Designing a nanobody against CutA

A methionine, set in a helix between a lysine and an arginine, is the most distinctive residue of this site on the divalent-cation tolerance protein CutA from Betaproteobacteria. The binder is a nanobody. Every structure and outcome described here is computed, and nothing has been measured.

Target sequence: MNPILIITNMPDKMRALTLAEKLISKRLAACVNVQAECTSVYRWQDKIETTREVPIFIKTLAQHYIQVEKAIKAAHPDELPEIITVPISGGLPAYLRWIADETLILDKK

Starting nanobody: EVQLVESGGGLVQAGESLRLSCAASGSSISGNSVGWYRQPPGKQREGVAAILTSGYIDYAESVKGRFAISKANAKNTVYLQMNSLRPEDTAVYYCKVDVDLDDYWGQGTQVTVSS

Numbering runs sequentially along each chain and follows no antibody scheme. Target residues are identified as such, and all others are the binder's.

At the start, the binder's CDR2 loop lies against target M14, L17, T18 and E21. Its acidic CDR3 faces target K22 and K26, while framework residues Y37 and R45 meet target R15. Each trial modifies the current lead, initially this design, and is compared with it.

Trial 1. L52K and D58W, both in CDR2, come out behind in the prediction. L52 rests on target L17, T18 and E21, and D58 on target L17, but the variant cannot be placed with confidence. A charge in place of leucine or a bulky ring in place of aspartate could be responsible. The starting design stays.

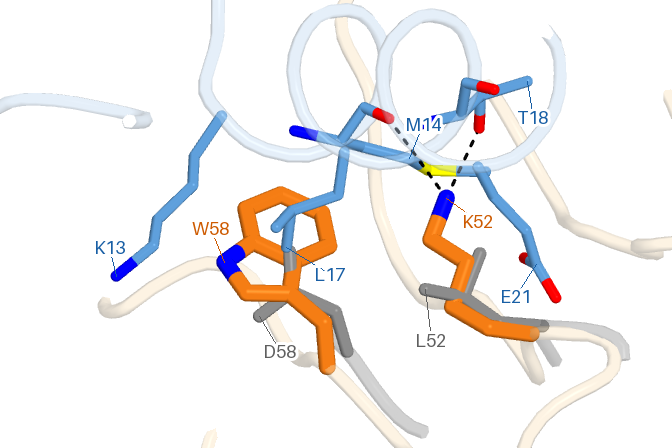
L52K and D58W near target K13, M14, L17, T18 and E21, with old side chains gray, new ones orange and target residues blue. Throughout, dashed lines are the polar contacts of just the one model drawn; some don't hold up in repeat predictions, and the text doesn't count them.

Trial 2. Combining L52S in CDR2 with D102W in CDR3 ranks lower. Serine offers little of leucine's nonpolar surface, and tryptophan removes a negative charge at the fringe of target K22. No reliable binding mode emerges to separate these effects, and both changes are dropped.

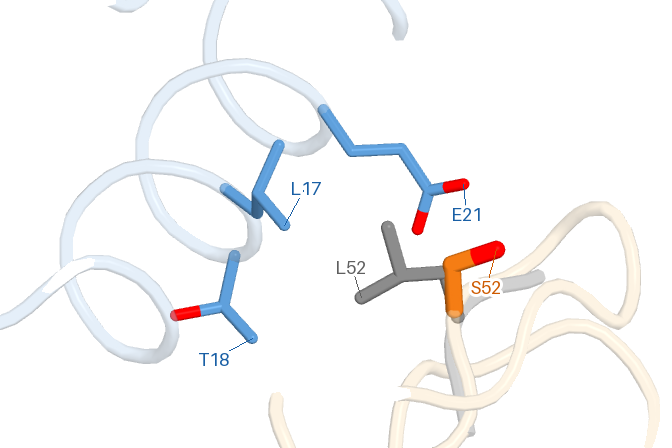
L52S beside target L17, T18 and E21.

Trial 3. D98E, in CDR3, is predicted to be harmful and is not kept. D98 forms a salt bridge with target K22. Glutamate preserves the charge but is one carbon longer, so reach may matter here, although the variant's placement is too uncertain to tell.

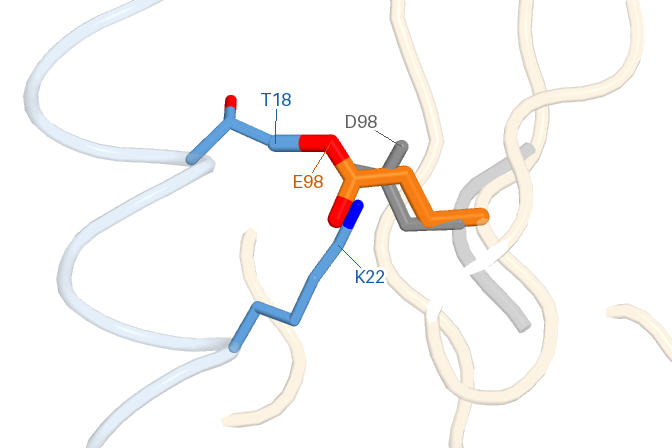
D98E with target T18 and K22.

Trial 4. With S33Q in CDR1 and D100Q in CDR3, the design falls behind in the prediction. S33 only grazes target T18 and E21, whereas D100 makes a salt bridge with target K26. Both the added bulk and the lost charge are possible causes, since the model settles on no clear arrangement. The lead is unchanged.

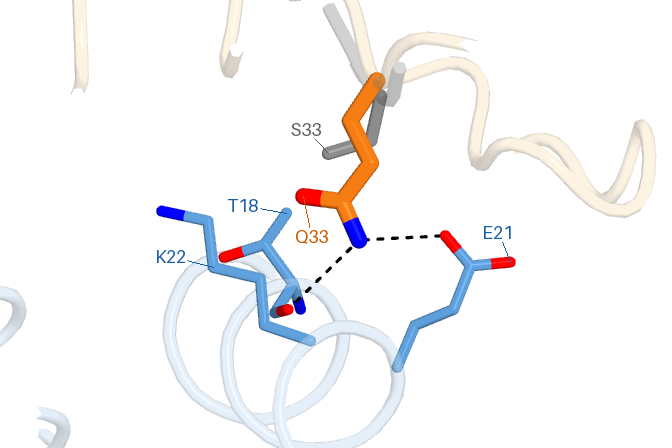
S33Q near target T18, E21 and K22.

Trial 5. S33T and L101G together rank lower. Threonine adds a branch in CDR1, while glycine removes the CDR3 side chain that lies against target K22, K26 and L28 and may loosen the loop. The complex is again uncertain, and neither change is retained.

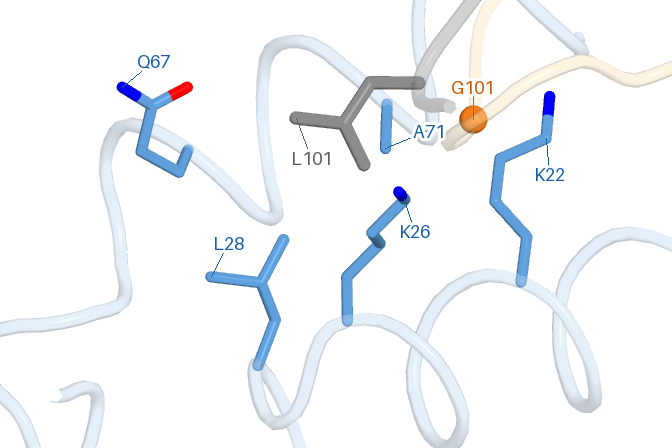
L101G near target K22, K26, L28 and A71.

Trial 6. A50V, in CDR2, comes out far ahead in the prediction. Both alanine and valine touch target M14, but valine's extra methyl groups probably fit the flexible, nonpolar methionine more snugly. Y37 and D58 now also reach target M14, and framework G47 gains a backbone hydrogen bond to target D12, although L101 eases away from target K22. This variant becomes the current lead.

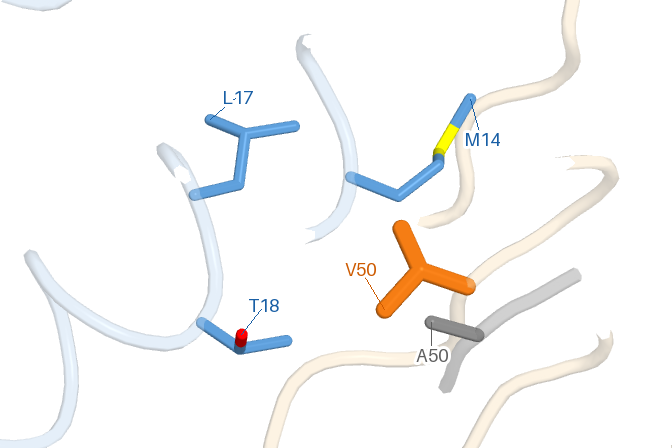
A50V with target M14, L17 and T18.

Trial 7. The CDR2 pair T53A and D58E ranks higher. Alanine gives up threonine's side-chain contacts with target E21 but keeps the backbone hydrogen bond, and neighboring S54 gains a hydrogen bond to that glutamate. The longer E58 retains the salt bridge to target K13 and the contacts with target M14 and L17 that D58 has in the lead, and adds packing against the lysine. K96 loses a hydrogen bond to target T18, and L101 loses contact with target L28. Both changes carry forward, with their separate contributions unknown.

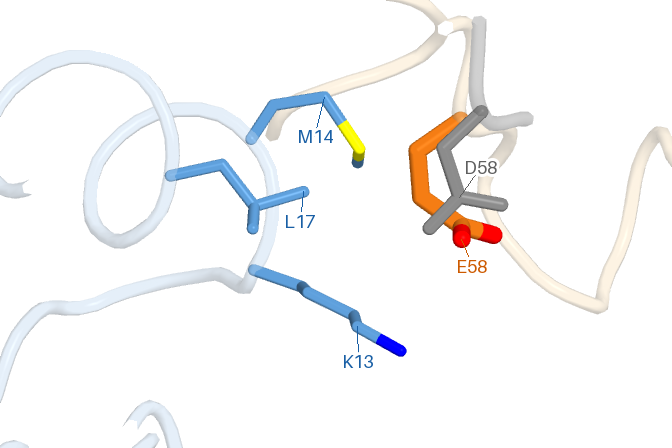
D58E alongside target K13, M14 and L17.

Trial 8. D98E, tried on the new lead, ranks lower. Glutamate keeps the salt bridge to target K22 and also touches target T18, while S33 switches its hydrogen bond from target E21 to target T18. These contacts show no obvious defect, but together with trial 3 the result suggests that the shorter acid fits better. D98 stays.

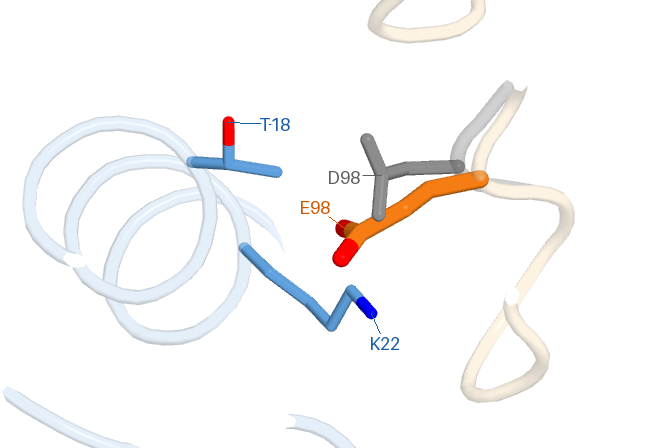
D98E next to target T18 and K22.

Trial 9. S33A paired with D98E is predicted to be harmful. Alanine cannot make serine's hydrogen bond to target E21 and only brushes target T18. E98 sits much as in trial 8, and R45 loses its backbone hydrogen bond to target R15. Because D98E is unfavorable alone, this says little about alanine. Neither is adopted.

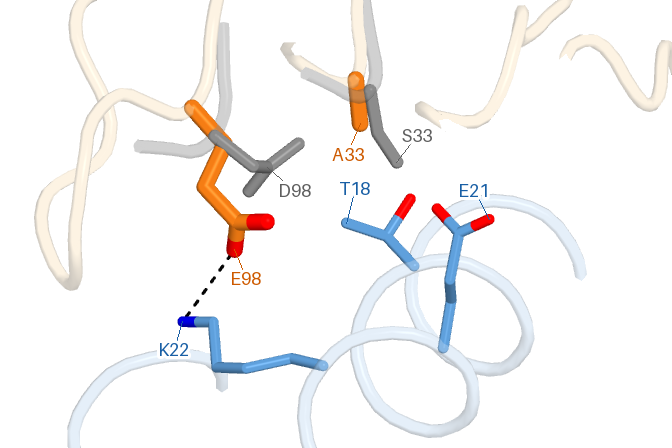
D98E and S33A with target T18, E21 and K22.

Trial 10. S33M and D102M put the design far behind in the prediction. The lead's small S33 fits against target T18 and E21, where methionine may be too long, and D102M removes a charge near target K22. With no dependable model of the complex, the cause remains open. The lead stands.

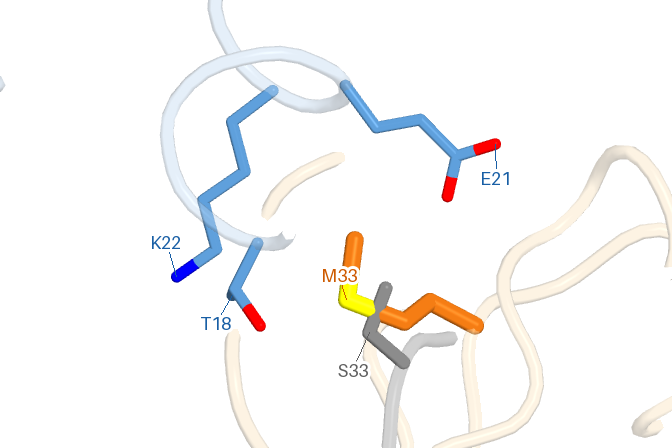
S33M near target T18, E21 and K22.

Trial 11. L52I with S54L ranks much lower and is set aside. Isoleucine moves the branch closer to the backbone at the CDR2 position covering target L17, T18 and E21. Leucine at 54 lacks the hydroxyl that bonds to target E21. Either could disturb the loop, and the prediction finds no convincing fit.

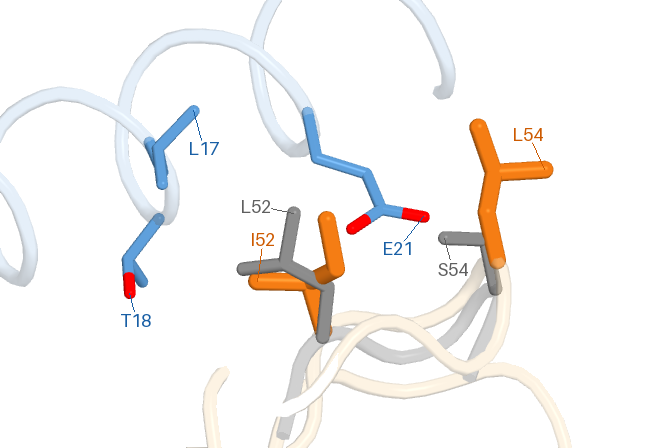
L52I and S54L facing target L17, T18 and E21.

Trial 12. A53H, in CDR2, comes out behind in the prediction. Histidine keeps the backbone hydrogen bond to target E21 and adds packing against it, so the contacts do not explain the loss. More contact is not necessarily better contact, and A53 remains.

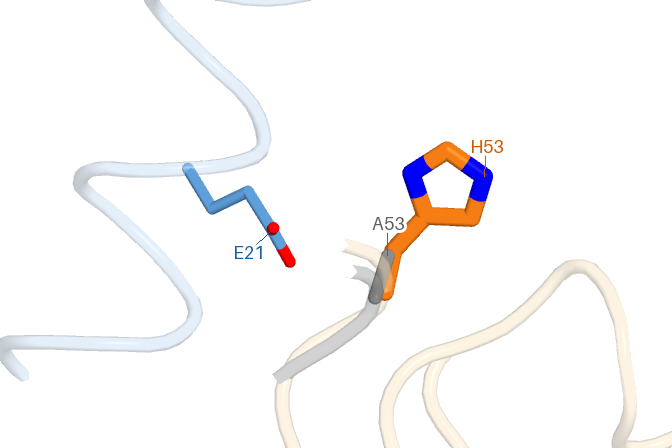
A53H beside target E21.

Trial 13. The reversion V50A is predicted to be very harmful. Alanine still touches target M14, and the other contacts persist. This mirrors trial 6 and suggests that what counts is how fully the side chain fills the space beside the methionine. Valine is retained.

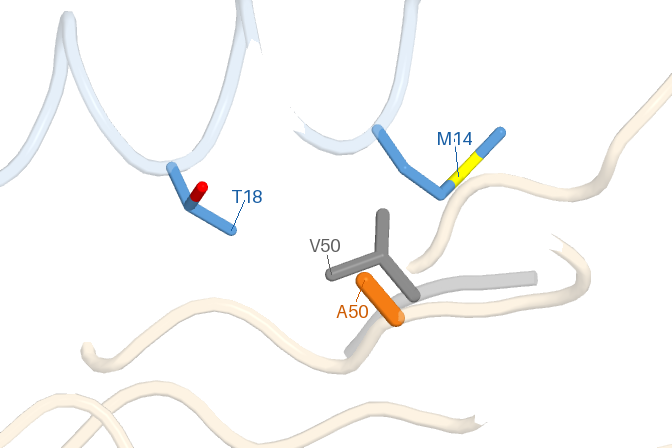
V50A with target M14 and T18.

Trial 14. L52F ranks far lower. The ring meets target L17, T18 and E21 just as leucine does, but Y37 loses target M14 and R15, and R45 loses its bond to target R15. Y56 gains a hydrogen bond to target K13, while D98 comes close to the like-charged target E21. The larger side chain appears to shift the whole binder, and the lead keeps leucine.

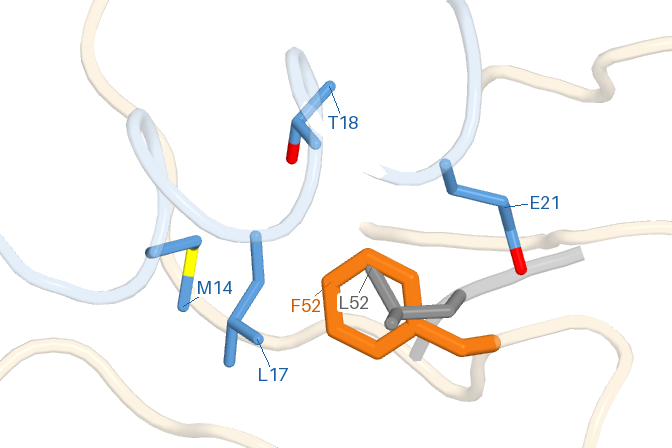
L52F against target M14, L17, T18 and E21.

Trial 15. With D102Y in CDR3, the design ranks lower. Both side chains merely skim target K22, so direct contacts offer no explanation. Aspartate may help through longer-range attraction to the lysine or by shaping the loop, and it stays.

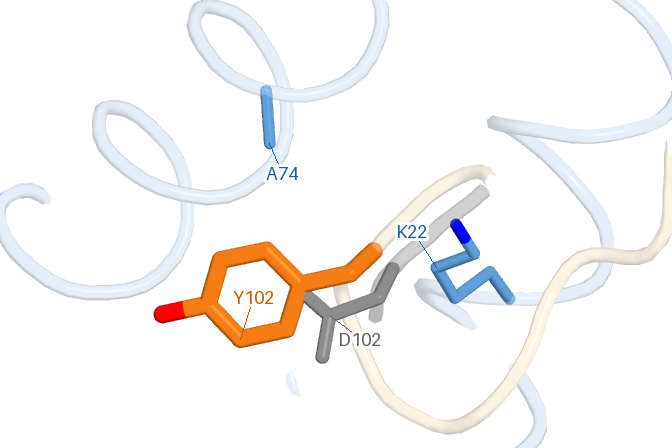
D102Y near target K22 and A74.

Trial 16. L52V and L101I come out far behind in the prediction. The shorter valine holds target L17 and E21 but no longer reaches target T18. In CDR3, isoleucine settles against target K26, which leucine only grazes in the lead. Elsewhere, S33 and R45 lose their hydrogen bonds to target E21 and R15, and E58 leaves target M14. A poorer fit at 52 is plausible but not isolated, and both changes are discarded.

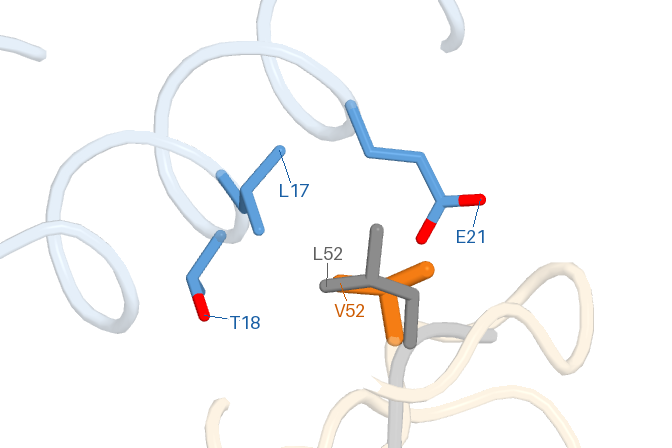
L52V with target L17, T18 and E21.

Trial 17. S33A combined with D100G is predicted to be helpful. Alanine stays against target T18 but forfeits the hydrogen bond to target E21, and glycine gives up the salt bridge to target K26. K96 regains its hydrogen bond to target T18. Exposed polar pairs often add little because water competes for them, and glycine may let CDR3 relax. The pair enters the current lead, though neither change can be credited alone.

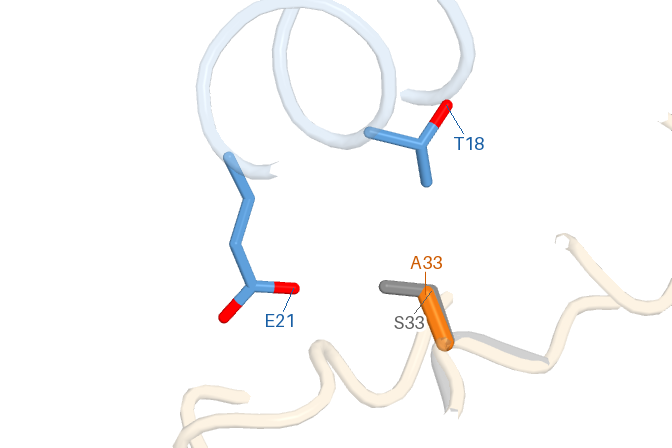
S33A next to target T18 and E21.

Trial 18. V50A together with D103E ranks lower. Alanine again offers target M14 a smaller surface. In CDR3, E103 loses aspartate's salt bridge to target K22 and lies loosely near target A74 and A75. The bonds from R45 to target R15 and from K96 to target T18 also disappear. V50A alone could account for the decline, so the cost of D103E is uncertain. The lead holds.

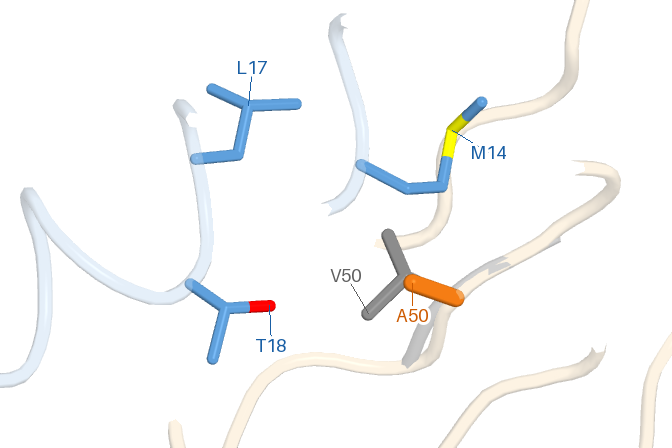
V50A beside target M14, L17 and T18.

Trial 19. S54R and D102S leave the design behind in the prediction. Arginine keeps the backbone hydrogen bond to target E21 but loses serine's side-chain bond, and forms no salt bridge despite its opposite charge. S102, like aspartate, hardly touches target K22 but carries no charge. Either loss may matter, and neither change is kept.

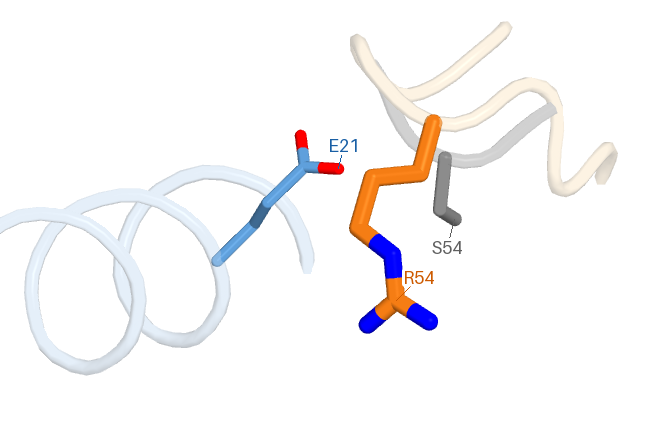
S54R with target E21.

The best design is the lead from trial 17, which carries S33A, A50V, T53A, D58E and D100G. It ranks far higher than the start, and its interface is predicted with confidence.

Final nanobody: EVQLVESGGGLVQAGESLRLSCAASGSSISGNAVGWYRQPPGKQREGVAVILASGYIEYAESVKGRFAISKANAKNTVYLQMNSLRPEDTAVYYCKVDVGLDDYWGQGTQVTVSS

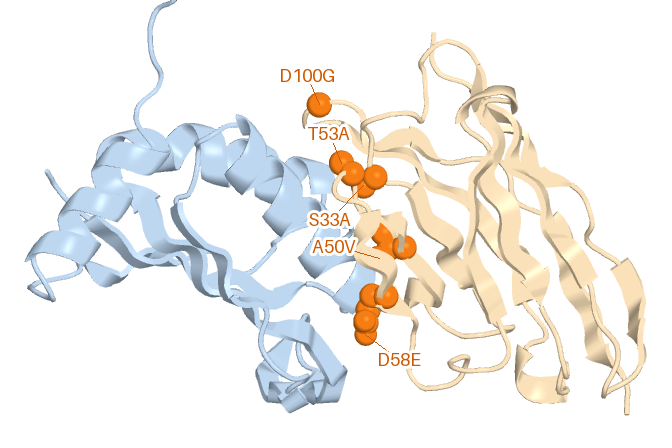
The whole final complex, with the target pale blue, the binder pale orange and side chains that differ from the start as orange spheres.

The predictions favor a closely fitted nonpolar core. Target M14 is best served by valine rather than alanine at binder position 50, flanked by Y37 and E58, which also pairs with target K13. Target L17, T18 and E21 favor leucine at 52. Every design replacing it ranks lower, although only phenylalanine is tested alone.

Around this core, the favored design presents small residues, A53 and S54, that hydrogen-bond to target E21, and another, A33, against target T18. K96 bonds to target T18, and backbone hydrogen bonds link R45 and G47 to target R15 and D12. Target K22 is met by the short acids D98 and D103, with D102 nearby and L101 lying across target K22 and K26. The salt bridge to target K26 appears dispensable.

The predictions argue against shrinking position 50, reshaping 52, lengthening the acid at 98 or replacing the one at 102. They also disfavor histidine at 53 and, on the weaker evidence of paired changes, larger side chains at 33 and 54.